Q: The target is a LysR family transcriptional regulator from Streptomycetaceae.

Target sequence: MLELRHFQVLRAIAHEGSLAGAARALRYTQPTVTYHLTTLESHFGAPLFHRGPRGAALTEVGKALLPHAEAVDFRPPIAPRATRASSTWPP

Starting minibinder: SNLEFKIRAFDKLREFVKKLKKAKSEKEEEEVLKDIKSDLKEVVEKLSPREAKRFYDLFSAMLKAKGVSESLYNKAMSILENLIKEKNQ

Here is the predicted structure of the unmutated complex.
């Protein structure tokens, strides 16, 4: 079942360029990011990213899905890693 | 809510793509296309023009990723395009 967190993970990976970067930005473990990404990919029946040593790049399905994730009423921002002191997810 | 509607629309896209991929005869294709047209009309009626364009692009990408035949792809995309045009009149 799709939930808000799946779209948050998609946005974070696209923004950070890697699963590890997304994990840090969301304060998830990397296995948790992978789990949510896999759930989303299973739902749409296709990979959303090409993953390799240089990180993660959007597939055609990923490119088409990302605007929907950005258009869903998500509360920005994901706090910057380098200056993270405290940040709350808005409701 | 808007999120709940979008998730429901994405669930319908998943179902459409699965049905189109499983169709193995002209009769099955026509049945699936008829079912899809009815459901897509309901979804499209609730979308803004910008949302409809994004929905169109996602449906196209999903069909291509699943490797449906070019003929079936064209028929399915034509149905959605026409529904969007009718709504925007």
């Amino acid at each position: 079942m799709l939930e808000l967190r799946h779209f948050q993970v998609l946005r974070a990976i696209a923004h950070e360029g890697s699963l590890a970067g997304a994990a840090r930005a969301l304060r998830y473990t990397q296995p948790t990011v992978t789990y949510h990404l896999t759930t989303l990919e299973s739902h749409f029946g296709a990979p959303l990213f090409h993953r390799g040593p240089r990180g993660a790049a959007l597939t055609e399905v990923g490119k088409a899905l990302l605007p929907h994730a950005e258009a869903v009423d998500f509360r920005p921002p994901i706090a910057p890693r380098a200056t993270r002191a405290s940040s709350t997810w808005p409701p | 809510s808007n999120l709940e509607f979008k998730i429901r629309a994405f669930d319908k896209l998943r179902e459409f793509v699965k049905k189109l991929k499983k169709a193995k005869s002209e009769k099955e294709e026509e049945e699936v296309l008829k079912d899809i047209k009815s459901d897509l009309k309901e979804v499209v009626e609730k979308l803004s023009p910008r949302e409809a364009k994004r929905f169109y692009d996602l449906f196209s990408a999903m069909l291509k990723a699943k490797g449906v035949s070019e003929s079936l792809y064209n028929k399915a995309m034509s149905i959605l395009e026409n529904l969007i045009k009718e709504k925007n009149q």

A: All structures and outcomes here are computed predictions, and none is confirmed by experiment.

Q: Is binding to the target preserved in the binder's L3G/D11E/A61Q variant?

A: No, predicted binding is greatly reduced. In the starting binder, L3 rests on target V72, D11 hydrogen-bonds to target H43, and A61 sits against target V61. The variant cannot be placed reliably, and no single mutation can be blamed. The starting design remains the parent sequence, on which the next round builds.

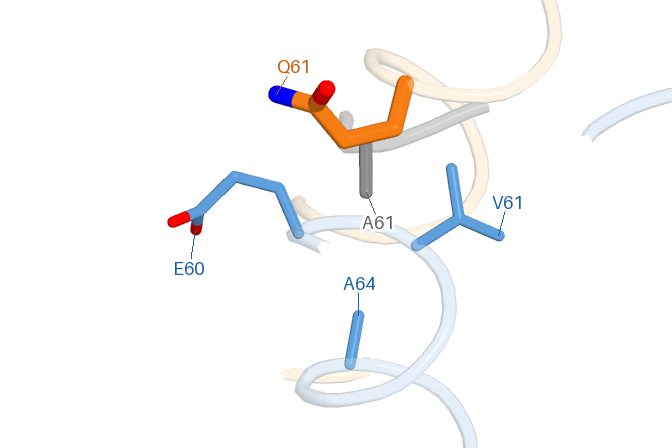
A61Q near target E60, V61 and A64, with the old side chain gray, the new one orange and target residues blue. These views use one predicted model apiece and draw its polar contacts as dashes; only those that persist from model to model count as bonds in the text.

Q: Does K6H represent an improvement in binding?

A: Yes, a predicted improvement, and it joins the parent sequence. In helix 1, histidine leans on target V72 just as lysine does, while binder R14 loses its hydrogen bond to the backbone of target H43. These contacts don't explain the gain.

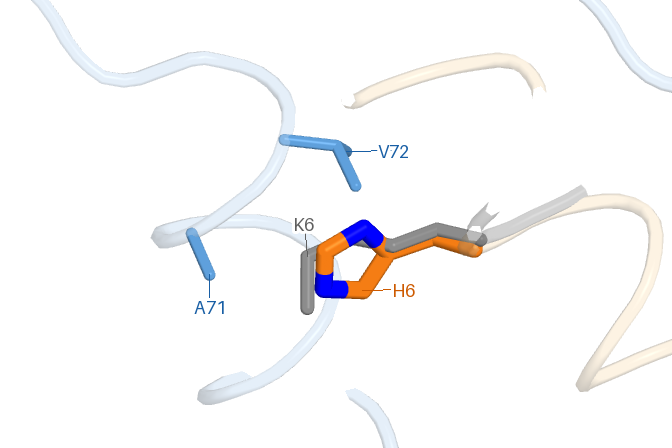
K6H beside target A71 and V72.

Q: What happens to binding if we go with L58R?

A: It is predicted to get much weaker. Binder L58, in helix 3, nestles against target A64, L65 and H68, and with arginine no dependable binding arrangement emerges. A long, charged side chain probably fits this largely nonpolar patch poorly.

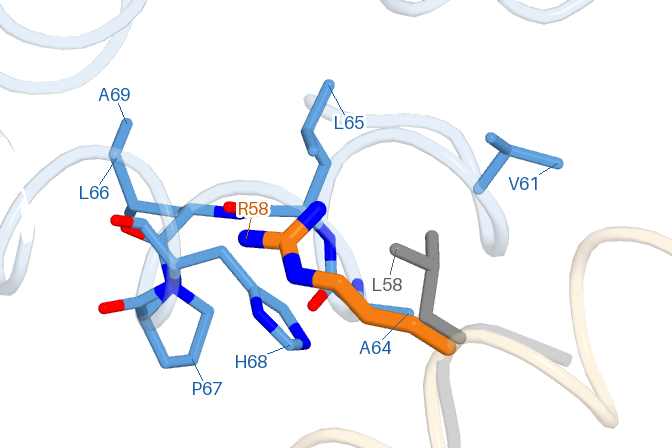
L58R laid onto the parent's pose, near target V61, A64, L65 and H68.

Q: True or false: A9N/F10Y/R54N would cost the binder some of its binding.

A: False; it gains predicted binding, and all three mutations enter the parent sequence. Binder Y10 keeps phenylalanine's contacts with target F7, F44 and H68, reaches target L2, and adds a hydrogen bond to H68 and a backbone one to target H43. Binder N54 keeps arginine's packing and backbone hydrogen bond with H68 but leaves target P67. Position 9 makes no lasting contact either way, and binder K66 comes off target G45. This round alone cannot assign the credit.

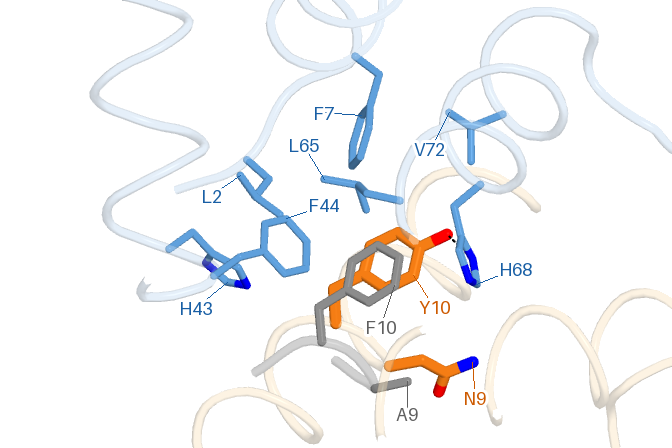
F10Y and A9N, with target L2, F7, H43, F44 and H68.

Q: Does F55E make the binder bind better?

A: No, it is expected to bind worse. Both side chains only graze target H68, so the interface offers little explanation. Phenylalanine may help hold the binder's own helix 3 in place.

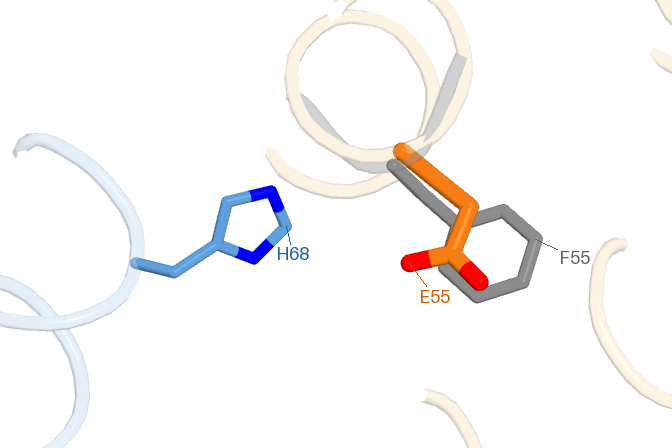
F55E next to target H68.

Q: Is binding preserved with L58M?

A: No, it is sharply reduced in the prediction. Binder L58 now lies against target F44, A64, L65 and H68, whereas the methionine variant finds no convincing placement. Since methionine is also nonpolar, this and L58R suggest that leucine's branched shape matters as well as its greasiness.

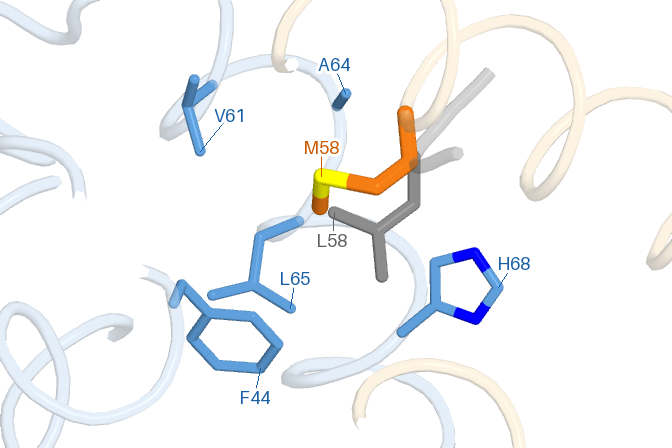
L58M among target F44, V61, A64, L65 and H68.

Q: Is Y10W/D11N/R14H an improvement?

A: No, a large predicted regression. Binder W10 still meets target F7, F44 and H68 and gains V72, but loses target L2 and the backbone hydrogen bond to H43. Binder N11 turns a faint touch on target H43 into a hydrogen bond, and H14 bonds to that residue's backbone in place of arginine's packing. Binder K66 also engages target G45. New hydrogen bonds evidently guarantee nothing, though the harmful mutation isn't isolated here.

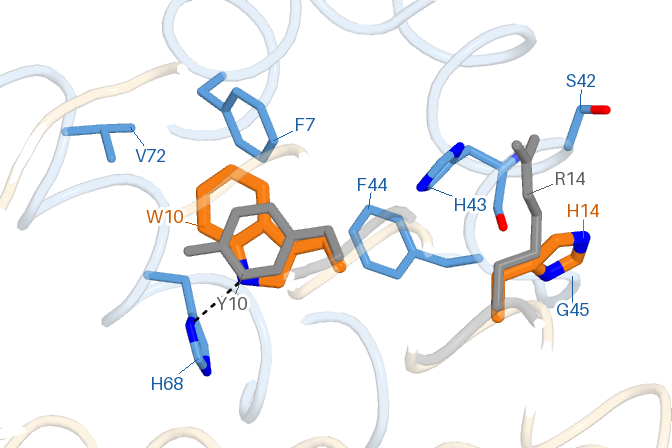
Y10W and R14H, with target F7, H43, F44, H68 and V72.

Q: What happens with H6L/N54A/D57F?

A: Modelled binding gets far weaker. In the parent sequence, H6 touches target V72, N54 packs and hydrogen-bonds with target H68, and D57 skims target A64. The variant has no trustworthy pose, so which change matters most is unknown.

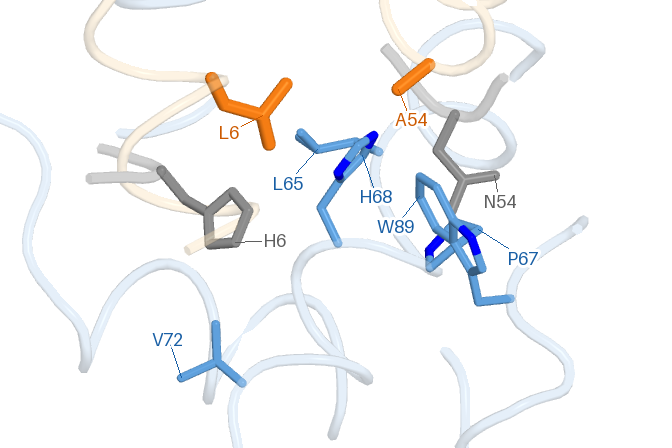
N54A and H6L near target L65, P67, H68 and V72.

Q: True or false: D11A would cost some binding.

A: True, some predicted binding is lost. Aspartate and alanine both just brush target H43, so the contacts don't account for it. A negative charge near that histidine may be useful even without a steady hydrogen bond.

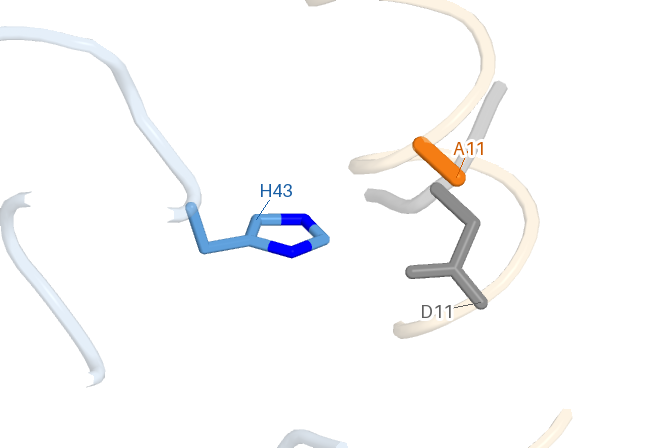
D11A beside target H43.

Q: Does R14T/L58M/M62I make it bind better?

A: No, computed binding is much worse. The parent's R14 rests on target H43, L58 fills the patch around target L65, and M62 meets target F44. The variant doesn't settle into a reliable complex. L58M is very damaging alone and could be enough to explain this, leaving the other two mutations unjudged.

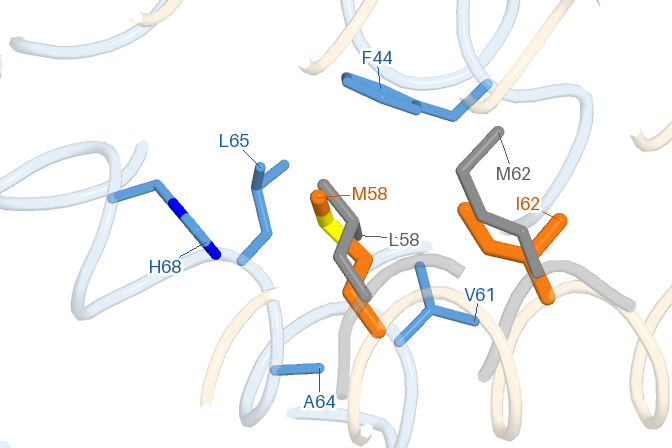
L58M and M62I, with target F44, V61, A64, L65 and H68.

Q: Is binding preserved with D11N alone?

A: No, it is predicted to drop. Binder N11 forms a hydrogen bond to target H43, which the parent's aspartate hardly reaches, yet this doesn't pay off. Alanine and asparagine both remove the negative charge, strengthening the inference that the charge helps.

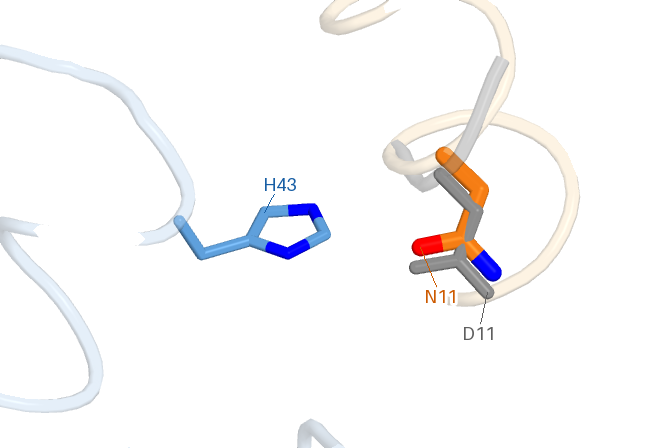
D11N beside target H43.

Q: Does N54W represent an improvement?

A: No, a major regression in predicted binding. Tryptophan keeps the packing and backbone hydrogen bond with target H68 and spreads onto target P67 and A71, while binder K66 gains packing and a hydrogen bond with target G45. The broader contact doesn't explain the loss; perhaps a bulky, rigid ring is awkward here.

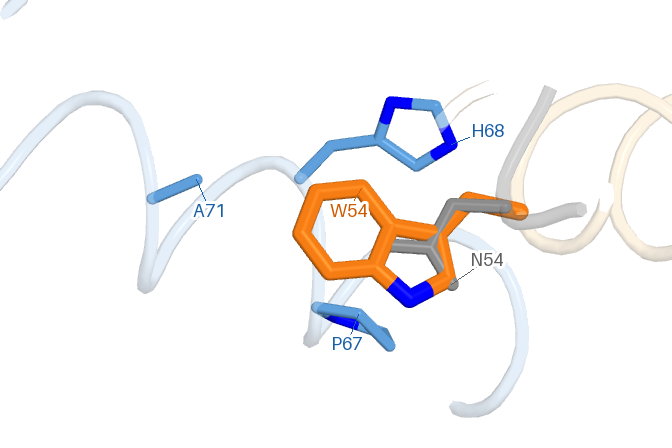
N54W with target P67, H68 and A71.

Q: What happens if we go with H6A/R14F/N54F?

A: Binding is expected to weaken greatly. The parent's H6, R14 and N54 sit against target V72, H43 and H68 respectively, and the variant's position on the target is uncertain. An aromatic residue at 54 echoes the previous round, but either accompanying mutation could contribute.

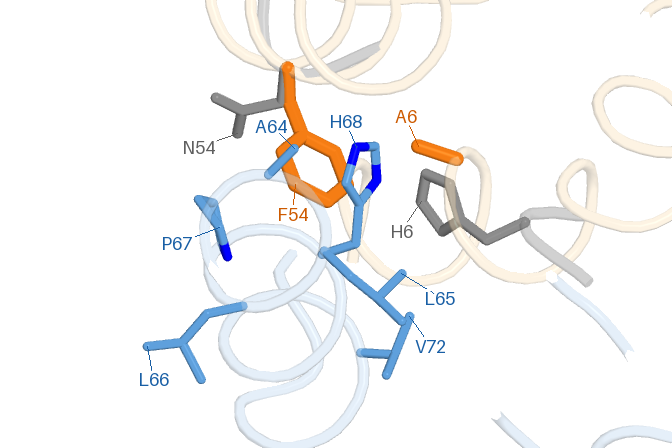
N54F and H6A laid onto the parent's pose, near target P67, H68 and V72.

Q: True or false: I7P would cost some binding.

A: False; predicted binding is retained at about the same level, and the parent sequence stays as it is. Proline only skims target L2, where isoleucine packs. Binder L3 and H6 leave target V72, while binder F5 picks up target E3, L4 and F7. Proline tends to disrupt helices, so the start of helix 1 may rearrange, with new contacts offsetting the lost ones.

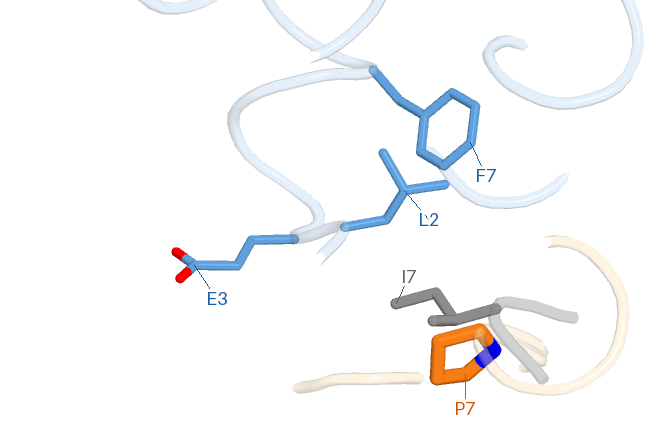
I7P near target L2, E3 and F7.

Q: Does M62Y make it bind better?

A: No, it binds worse in the prediction. Tyrosine lies against target F44 as methionine does and adds a hydrogen bond to its backbone, while binder K66 bonds to the backbone of target G45. The contacts show no obvious penalty, though flexible methionine may fit more comfortably.

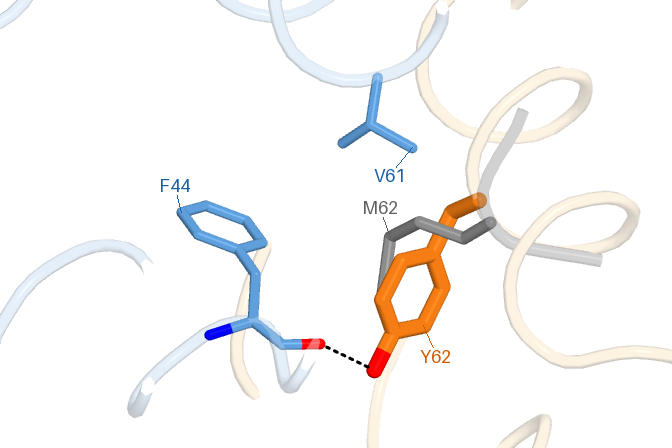
M62Y with target F44 and V61, the old binder laid onto the new pose.

Q: Is binding preserved in the N9I/Y10N/R14F variant?

A: No, modelled binding is reduced. Binder N10 keeps only packing on target H68, giving up target L2, F7 and F44 and tyrosine's hydrogen bonds. Binder F14 adds target F44 to its H43 contact, and position 9 stays off the interface. Elsewhere, binder H6 reaches target A71 and binder K66 bonds to the backbone of F44. Losing the ring at 10 is a plausible cause, but it isn't isolated.

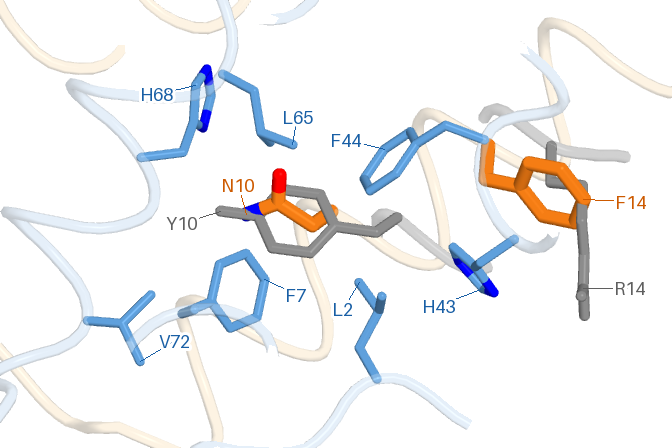
Y10N and R14F, with target L2, F7, H43, F44 and H68.

Q: Is Y10F an improvement?

A: Yes, a computed improvement, and F10 returns to the parent sequence. It gives up target L2 and the hydrogen bonds to target H43 and H68, but packs among target F7, F44, L65, H68 and V72. This mostly hydrophobic pocket seems to prefer a ring without a hydroxyl. The earlier gain from A9N/F10Y/R54N therefore probably comes from A9N, R54N or both.

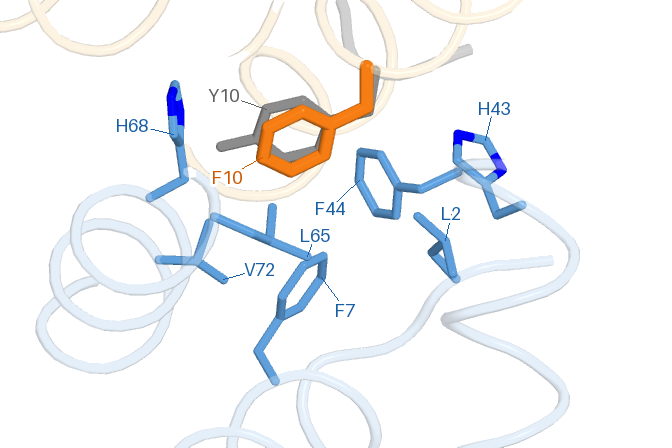
Y10F among target F7, F44, L65, H68 and V72.

Q: What happens to binding with L3F?

A: Nothing really; the prediction is roughly unchanged, and the parent sequence keeps L3. Leucine lightly touches target L4 and V72, whereas phenylalanine settles against both, plus target E3 and F7. Binder I7 also gains target F7. Extra packing at this end of helix 1 appears to add little.

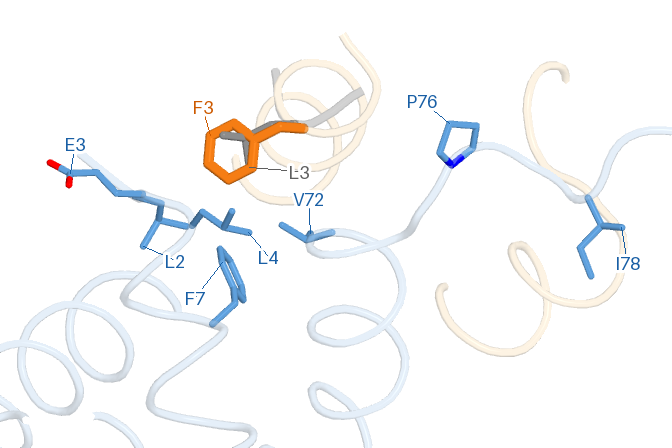
L3F near target E3, L4, F7 and V72.

Q: True or false: F10Q would cost some binding.

A: True, predicted binding falls. Glutamine still meets target F7 and F44 but loses target L65, H68 and V72, and new contacts from binder L3 to target F7 and V72 don't make up for it. A flexible, polar side chain probably fills the pocket less well than a phenyl ring.

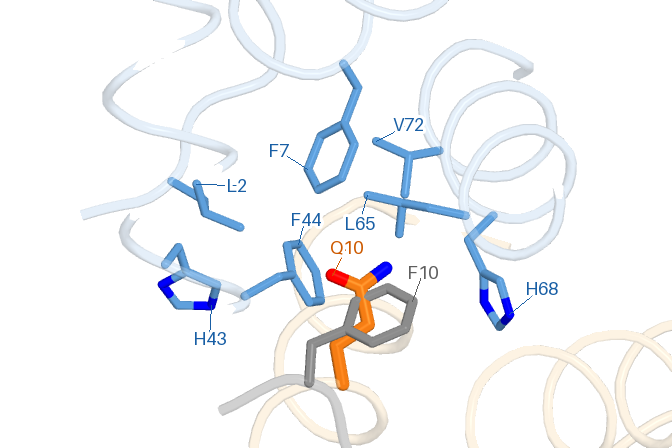
F10Q among target F7, F44, L65, H68 and V72.

Q: Which design comes out best overall?

A: The one carrying K6H/A9N/R54N. It is predicted to bind far better than the starting design, with a confidently modelled interface.

Final sequence: SNLEFHIRNFDKLREFVKKLKKAKSEKEEEEVLKDIKSDLKEVVEKLSPREAKNFYDLFSAMLKAKGVSESLYNKAMSILENLIKEKNQ

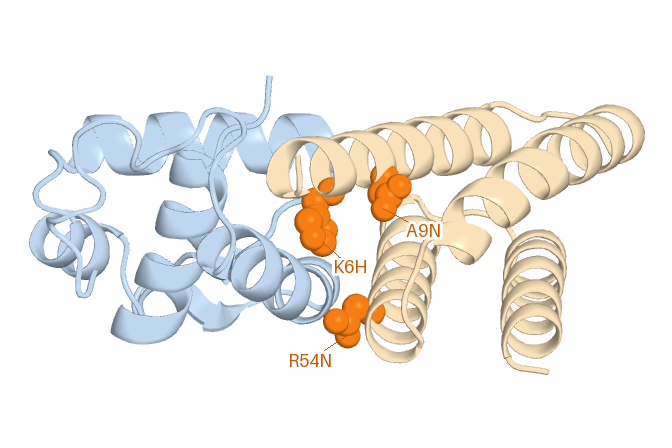
The whole final complex, with the target pale blue, the binder pale orange and side chains that differ from the start as orange spheres.

Q: What does this target want from a binder?

A: The predictions favor a closely fitted nonpolar center. Binder position 10 does best with phenylalanine, set among target F7, F44, L65, H68 and V72, and position 58 with leucine, against target A64, L65 and H68. Alongside them, binder M62 covers target F44, while binder A61 and I7 meet target V61 and L2 respectively.

Around that center, they favor polar side chains: histidine at 6 against target V72, and aspartate at 11 hydrogen-bonding to target H43, with binder R14 packed on the same histidine. Binder N54 lies on target P67 and H68 in the final complex, although its benefit is never separated from that of A9N, and binder K66 holds target G45. Binder F55 is worth keeping despite its slight contact, while L3F and I7P suggest some freedom early in helix 1.

The predictions argue against arginine or methionine at 58, glutamine at 10, alanine or asparagine at 11, tryptophan at 54, glutamate at 55 and tyrosine at 62. They also warn against choosing a mutation just because it adds hydrogen bonds or contacts, since several variants gain them and are still predicted to bind worse.